The starting design is a nanobody modelled against 3-hydroxyisobutyrate dehydrogenase from Streptomyces, possibly a single domain of it.

Target sequence: MSGTNRTPSSGQARPVVAVLGTGTMGEAMARNIAAAGVGLRAWNRNRAAAEPLVDAGAAVCDTPAEACQGADIVLTALSNEKVVADVMDQARDGLGGHTVWVQTCTVSPDGSRRLAELATRLNVAYVEAPLLGTKEPAVAGTLTILAASPPAGG

Starting nanobody: EVQLVESGGGVVQPGGSLRLSCAASGFDMRISITYWYRQAAGIERELIARIFPNGGTDRVDSVKGRFTISRDNSENTMYLQMNSLRAEDTGLYYCAKLPFTIAAPSVPLIWGQGTLVTVSS

This is the structural model for those sequences.
Amino acid sequence: MSGTNRTPSSGQARPVVAVLGTGTMGEAMARNIAAAGVGLRAWNRNRAAAEPLVDAGAAVCDTPAEACQGADIVLTALSNEKVVADVMDQARDGLGGHTVWVQTCTVSPDGSRRLAELATRLNVAYVEAPLLGTKEPAVAGTLTILAASPPAGG
Amino acid sequence: EVQLVESGGGVVQPGGSLRLSCAASGFDMRISITYWYRQAAGIERELIARIFPNGGTDRVDSVKGRFTISRDNSENTMYLQMNSLRAEDTGLYYCAKLPFTIAAPSVPLIWGQGTLVTVSS
Repeated sequence: MSGTNRTPSSGQARPVVAVLGTGTMGEAMARNIAAAGVGLRAWNRNRAAAEPLVDAGAAVCDTPAEACQGADIVLTALSNEKVVADVMDQARDGLGGHTVWVQTCTVSPDGSRRLAELATRLNVAYVEAPLLGTKEPAVAGTLTILAASPPAGG
Repeated sequence: EVQLVESGGGVVQPGGSLRLSCAASGFDMRISITYWYRQAAGIERELIARIFPNGGTDRVDSVKGRFTISRDNSENTMYLQMNSLRAEDTGLYYCAKLPFTIAAPSVPLIWGQGTLVTVSS
């Protein structure tokens, strides 16, 4: 006798974004994501800073790995390179092979290279995105390992 | 400017096939996640398929075995091959992407204009 006969099929399929870091900017980004009907999972080292996102429909998670489960995008809105690297290492077991990591905090050029190398070890695509940009970031400039595609003509 | 343009919709009999196209400009589909949604009359848009940068795909159960999503990297174009169409597949079909500048003034998903698929006898 089977204990689990079927996985629910429709109605749960939507894009999912995990937000790691819910300070002022992280919370604002998370609320915009949720307002668009995108599934939101959230984590913050201080859980109390993530709890208000429950009213936006977020799943507030206890670990970075739990937050990243099932996420199409993992967005880091953290304070610096060292914190970002540490949190993403903790997220390792929750990352899918298809996950895109969007890194938003400002880091040095050497920091960008180190984080891109970490993304390779984590087997995720890596995108550096400015928090307040009005156009798509120049993603390919820092991501050459998992997205080896030529730029579009132009 | 990021743009998505759907095409290939039309009228088809049950059991028929259609191939939808989503041509993208202003971003590289190889480094983005792009989605197909559909909207039947009186219903909210529903996600039906997605394709990831590494080429992996996912589809909702109701279209598994009938719909295939693919991408032509040289044309920066995503496709939805729809076979064994049914009346309940009738609706507007949209492609979409998440922008990486999510904190910008409130464009959490970027949508095309949609292409209409009608399945009727």

Numbering is sequential along each chain, not by an antibody scheme. The binder's CDR1 and CDR2 loops sit around target Asp72, Ile73, His98 and Val100, with binder Arg50 forming a salt bridge to Asp72. CDR3 stretches from the target's strands to helical Met29 and Ala36. All structures and outcomes here are computed rather than measured, each effect coming from a comparison of predicted interfaces.

## Variant 1

What does K97Y, at the base of CDR3, do?

Result: The swap is expected to enhance affinity and is carried forward. Neither lysine nor tyrosine makes a lasting target contact, so although the pose shifts, the contacts leave the gain unexplained.

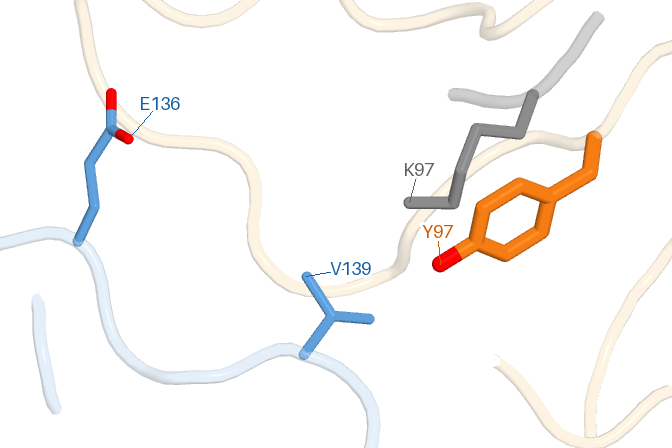
K97Y is shown with the old side chain gray, the new one orange, and target Glu136 and Val139 blue. Throughout, dashed lines are the polar contacts of just the one model drawn; some don't hold up in repeat predictions, and the text doesn't count them.

## Variant 2

How does G26S in CDR1 compare with the best design so far?

Result: The modelled interaction gets weaker, so glycine stays. Neither residue steadily touches the target. The pose moves, perhaps because glycine permits a backbone shape that serine disfavors.

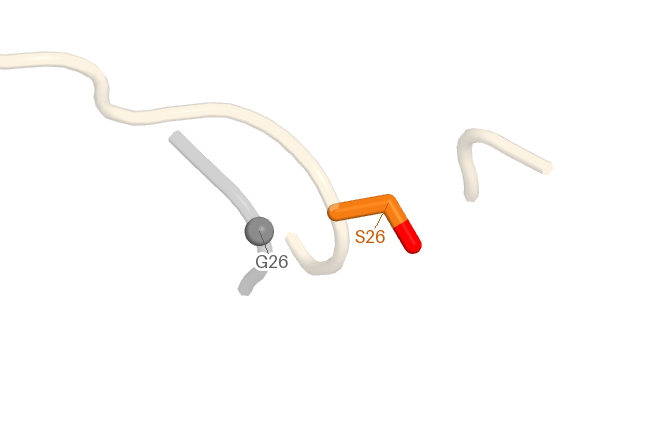
G26S is shown, with no target residue near enough to draw.

## Variant 3

What follows from N54Q and D58T in CDR2?

Result: The variant is predicted to bind far more weakly and is dropped. Binder Asn54 hydrogen-bonds to target His98 and the Gly97 backbone, whereas the longer glutamine only brushes that loop. Those lost bonds are a plausible cause, though D58T, which removes a faint contact with target Gln12, may contribute.

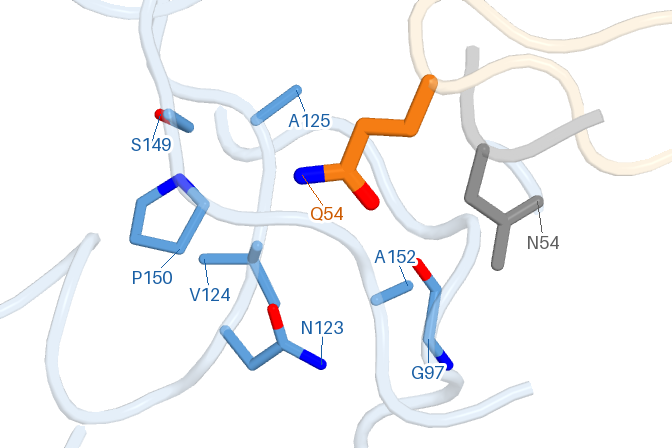
N54Q appears near target Gly97, Asn123, Val124 and Ala125.

## Variant 4

How do I31V, R59W and P108S, one in each CDR, fare together?

Result: They are expected to reduce affinity and are discarded. Binder position 31 loses target Ala147, and position 108 loosens against target Ala36. Trp59 stays peripheral, while binder Pro53 gains target Ala125. Trimming two nonpolar contacts may explain the loss, but no swap is isolated.

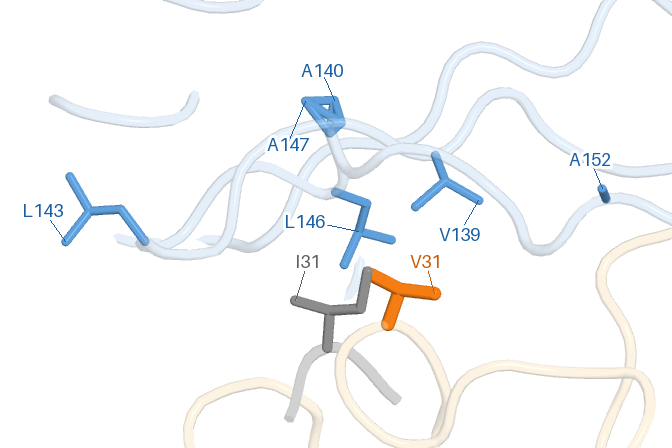
I31V appears near target Leu143, Leu146 and Ala147.

## Variant 5

What happens with F52D, L98I and I102Y?

Result: The modelled interaction gets much weaker, and none is kept. Beforehand, binder Phe52 rests against target Asp72 and His98, Leu98 against target Ile73, and Ile102 against target Ile33. Afterward, the binder cannot be placed reliably. Repulsion between the new aspartate and Asp72 is one possible reason.

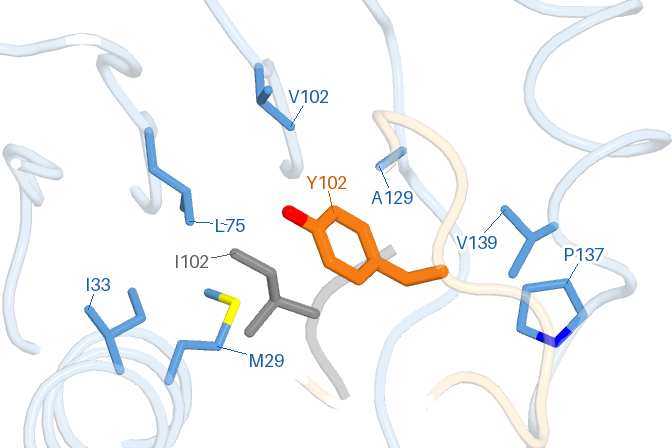
I102Y is overlaid on the earlier pose, near target Met29, Ile33 and Leu75.

## Variant 6

What is the effect of L109V in CDR3?

Result: It is expected to reduce affinity sharply, so leucine stays. Binder Leu109 reaches target Val38, while the shorter valine finds no steady partner and the pose shifts. Side-chain reach may matter here.

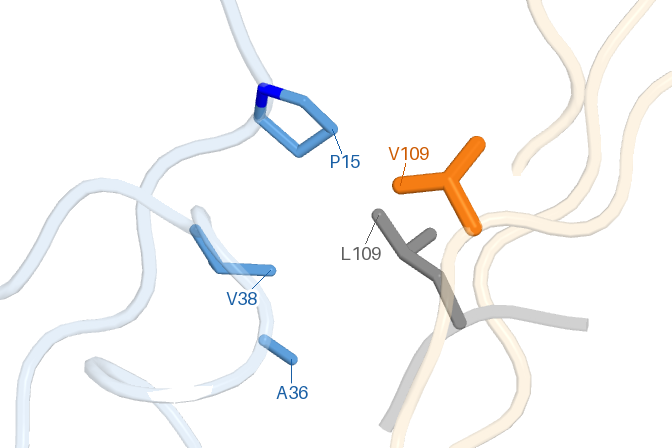
L109V is shown with target Pro15, Ala36 and Val38.

## Variant 7

Where does pairing F100V with L109I lead?

Result: Predicted binding is about unchanged, and the best design so far stands. Binder Phe100 touches target Ile73, Val100, Val102, Val127 and Leu143, of which valine keeps only Ile73. Binder Ile109 gives up target Val38 and grazes Ala36. The contacts do not explain this tolerance, which also suggests that losing Val38 is not the whole story for L109V.

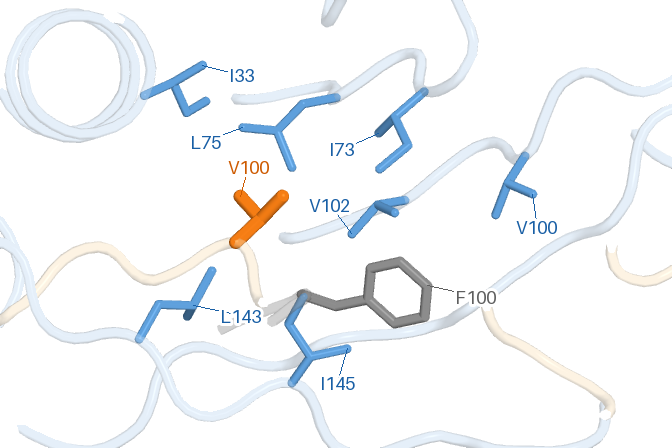
F100V is shown among target Ile73, Val100, Val102 and Leu143.

## Variant 8

What do G56Y, P99D and T101S do in combination?

Result: The variant is predicted to bind more tightly and becomes the best design so far. Binder Tyr56 lies against target His98, which glycine hardly reached. Position 99 still has no steady partner, and position 101 remains marginal. In the shifted pose, binder Phe100 trades target Val100 and Val127 for Leu75. Ring packing against His98 may help, but the credit belongs to the set.

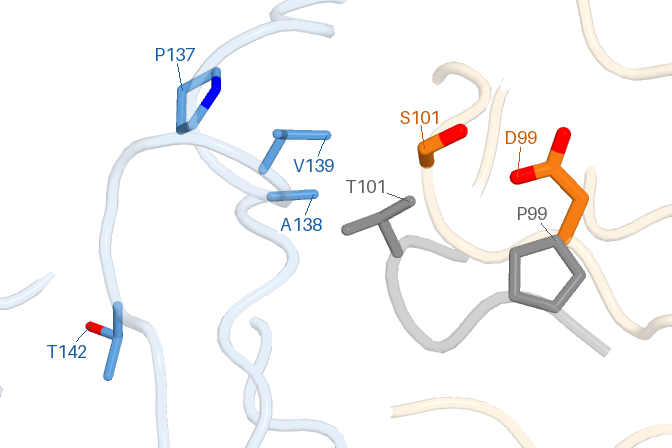
T101S and P99D appear with target Ala138, Val139 and Thr142.

## Variant 9

How does the design respond to R50Y, R59S and L98I?

Result: Predicted binding is far weaker, and the swaps are dropped. Binder Arg50 had a salt bridge to target Asp72 and a hydrogen bond to the Arg14 backbone. Binder Leu98 touched target Val38 and Ile73, and Arg59 had no steady partner. The variant has no dependable pose. Losing the charge pair is a reasonable suspect, but so is L98I, which variant 5 shares.

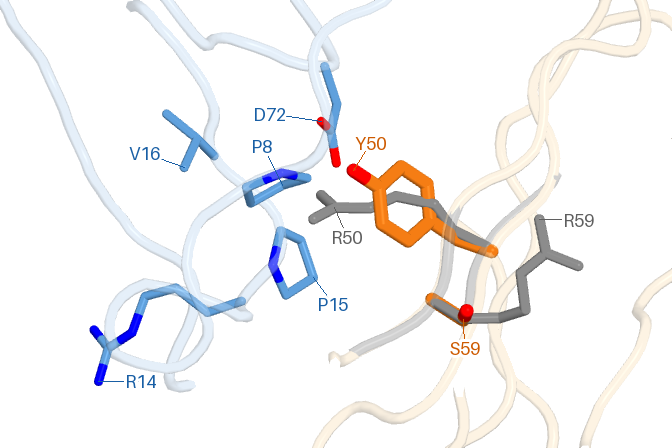
R50Y and R59S are overlaid on the earlier pose, near target Arg14, Pro15 and Asp72.

## Variant 10

What comes of the neighboring CDR3 swaps P105Q and S106D?

Result: The modelled interaction gets stronger, and both are carried forward. Binder Pro105 touched target Ala28 and made a backbone hydrogen bond to Asn32, whereas Gln105 reaches target Leu132. Position 106 still only skims Asn32. Binder Ile31 gains target Ile145, and Leu109 gains target Ala36. Removing proline's constraint may let the loop settle differently.

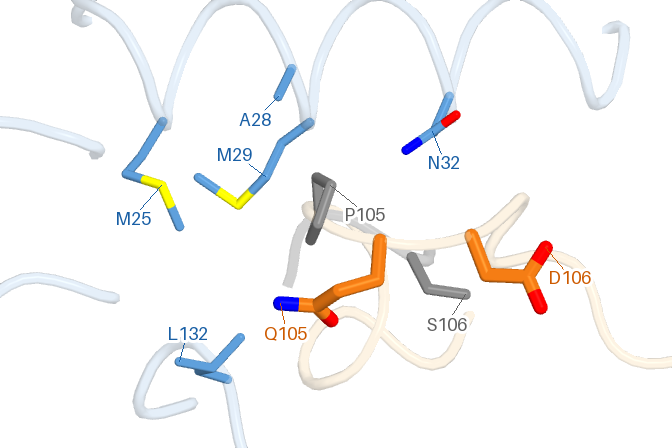
P105Q and S106D appear with target Ala28, Asn32 and Leu132.

## Variant 11

How does F100V fare alongside D106G?

Result: The pair is expected to reduce affinity and is set aside. Binder Phe100 now nestles among target Val17, Ile33, Ile73, Leu75 and Val102, and valine retains only Val102. Contacts along the target helix also rearrange. The contrast with variant 7 could reflect either the ring's altered surroundings or the different accompanying swap.

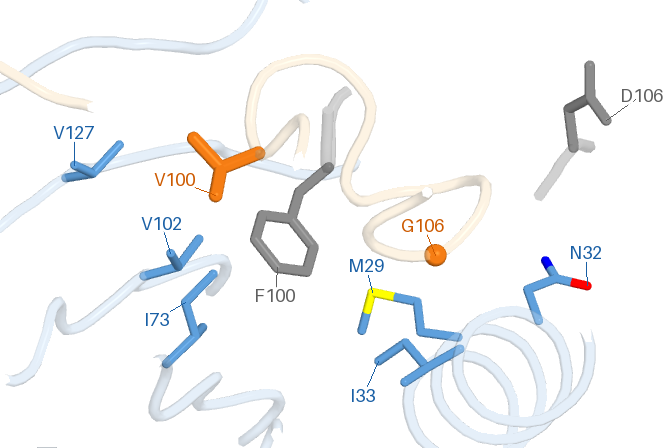
F100V and D106G appear near target Asn32, Ile73 and Val102, with the old binder overlaid on the new pose.

## Variant 12

What does Y35A in CDR1 change?

Result: The variant is predicted to bind much more weakly, so tyrosine stays. Binder Tyr35 rests on target Pro15, and with alanine no trustworthy pose emerges. Aromatic rings pack well against proline, so this contact probably helps seat the binder.

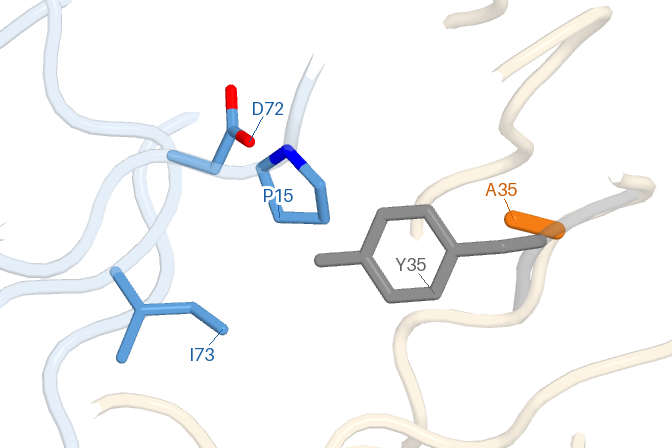
Y35A is overlaid on the earlier pose, beside target Pro15, Asp72 and Ile73.

## Variant 13

What is the combined effect of Y35W, Y56A and Q105V?

Result: The modelled interaction gets weaker, and none is retained. Binder Trp35 still meets target Pro15, and Ala56 still meets target His98. Val105 exchanges target Leu132 for a backbone hydrogen bond to Asn32. Binder Ala104 and Val107 gain helix contacts while Pro108 and Leu109 lose theirs, leaving no clear single cause.

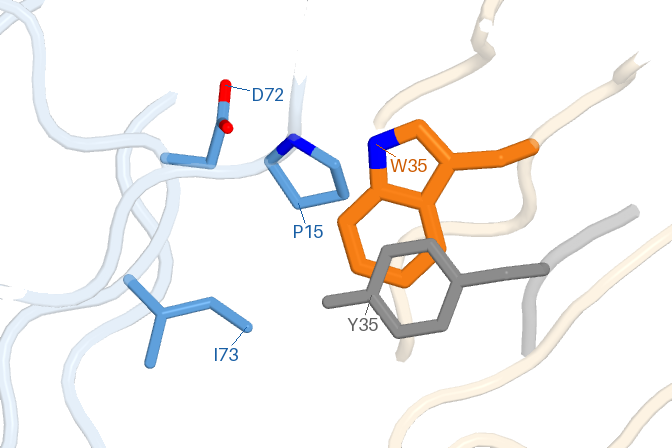
Y35W is shown beside target Pro15, Asp72 and Ile73.

## Variant 14

How do F52G, A104K and D106G perform?

Result: They are expected to reduce affinity greatly and are dropped. Binder position 52 loses target Asp72 and His98, while Lys104 gains target Met25 and Leu131. As the pose shifts, binder Ile31, Ile33 and Phe100 lose nonpolar partners, and new contacts elsewhere apparently do not compensate.

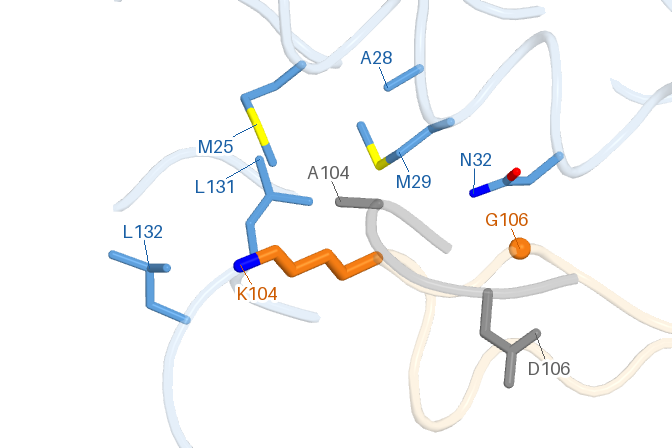
A104K and D106G appear with target Met25, Asn32 and Leu131.

## Variant 15

What happens with F100H alone?

Result: The modelled interaction gets far weaker, so phenylalanine stays. Of the target's hydrophobic cluster, histidine keeps only Val102. Binder Ile102 gains target Met29, but Leu109 loses target Ala36. A smaller, polar ring probably suits this oily patch poorly.

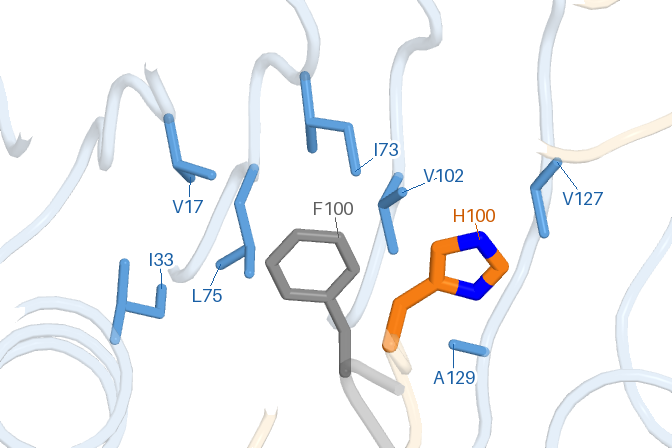
F100H is shown among target Val17, Ile33, Ile73, Leu75 and Val102.

## Variant 16

What does F52N do by itself?

Result: Predicted affinity stays about level, and the swap is not adopted. Phenylalanine's packing against target Asp72 and His98 gives way to a hydrogen bond to the His98 backbone and contact with target Val100. Binder Pro53 and Asn54 gain contacts, while binder Ile33 loses Asp72. The gains seem to offset the losses.

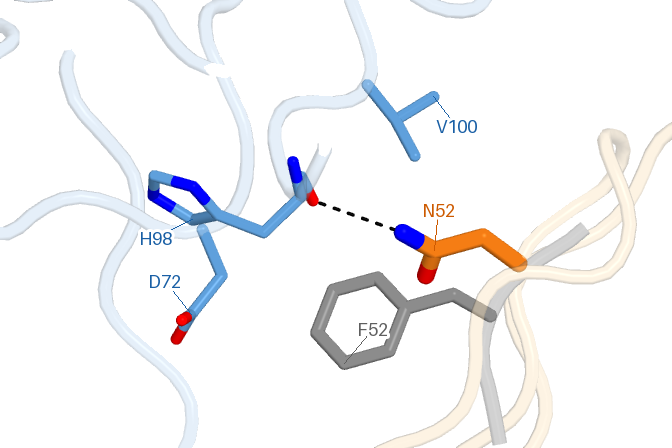
F52N is shown with target Asp72, His98 and Val100.

## The overall best

Variant 10 ranks highest. It carries G56Y, K97Y, P99D, T101S, P105Q and S106D, and is predicted to bind far more tightly than the start.

Final sequence: EVQLVESGGGVVQPGGSLRLSCAASGFDMRISITYWYRQAAGIERELIARIFPNGYTDRVDSVKGRFTISRDNSENTMYLQMNSLRAEDTGLYYCAYLDFSIAAQDVPLIWGQGTLVTVSS

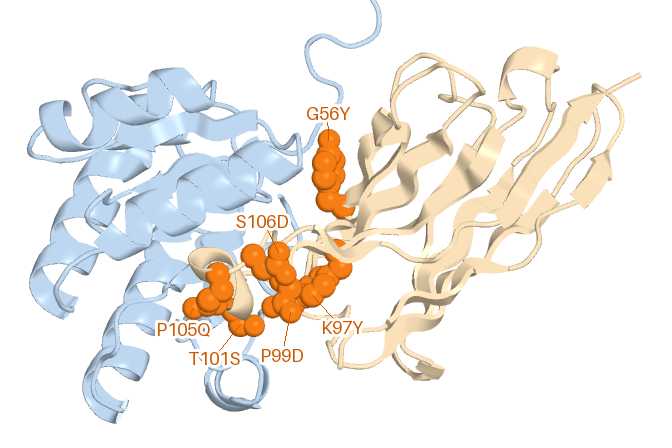
The whole final complex shows the target pale blue, the binder pale orange, and side chains that differ from the start as orange spheres.

## What this target wants

The predictions favor phenylalanine at binder position 100, against the hydrophobic patch around target Ile73, Leu75 and Val102. They also favor an aromatic ring at 35 against target Pro15, and a leucine-sized side chain at 109. Evidence from combined swaps supports keeping binder Arg50 opposite target Asp72, and Asn54 beside target His98. Binder position 52 accepts phenylalanine or asparagine, both of which engage His98.

Binder Tyr97 is favored without a steady contact, while Tyr56 with Asp99 and Ser101, and Gln105 with Asp106, are supported only as groups. The clearest things to avoid are histidine at 100, alanine at 35, valine at 109 and, less severely, serine at 26. Aspartate or glycine at 52 and isoleucine at 98 are suspect too, though none is tested alone.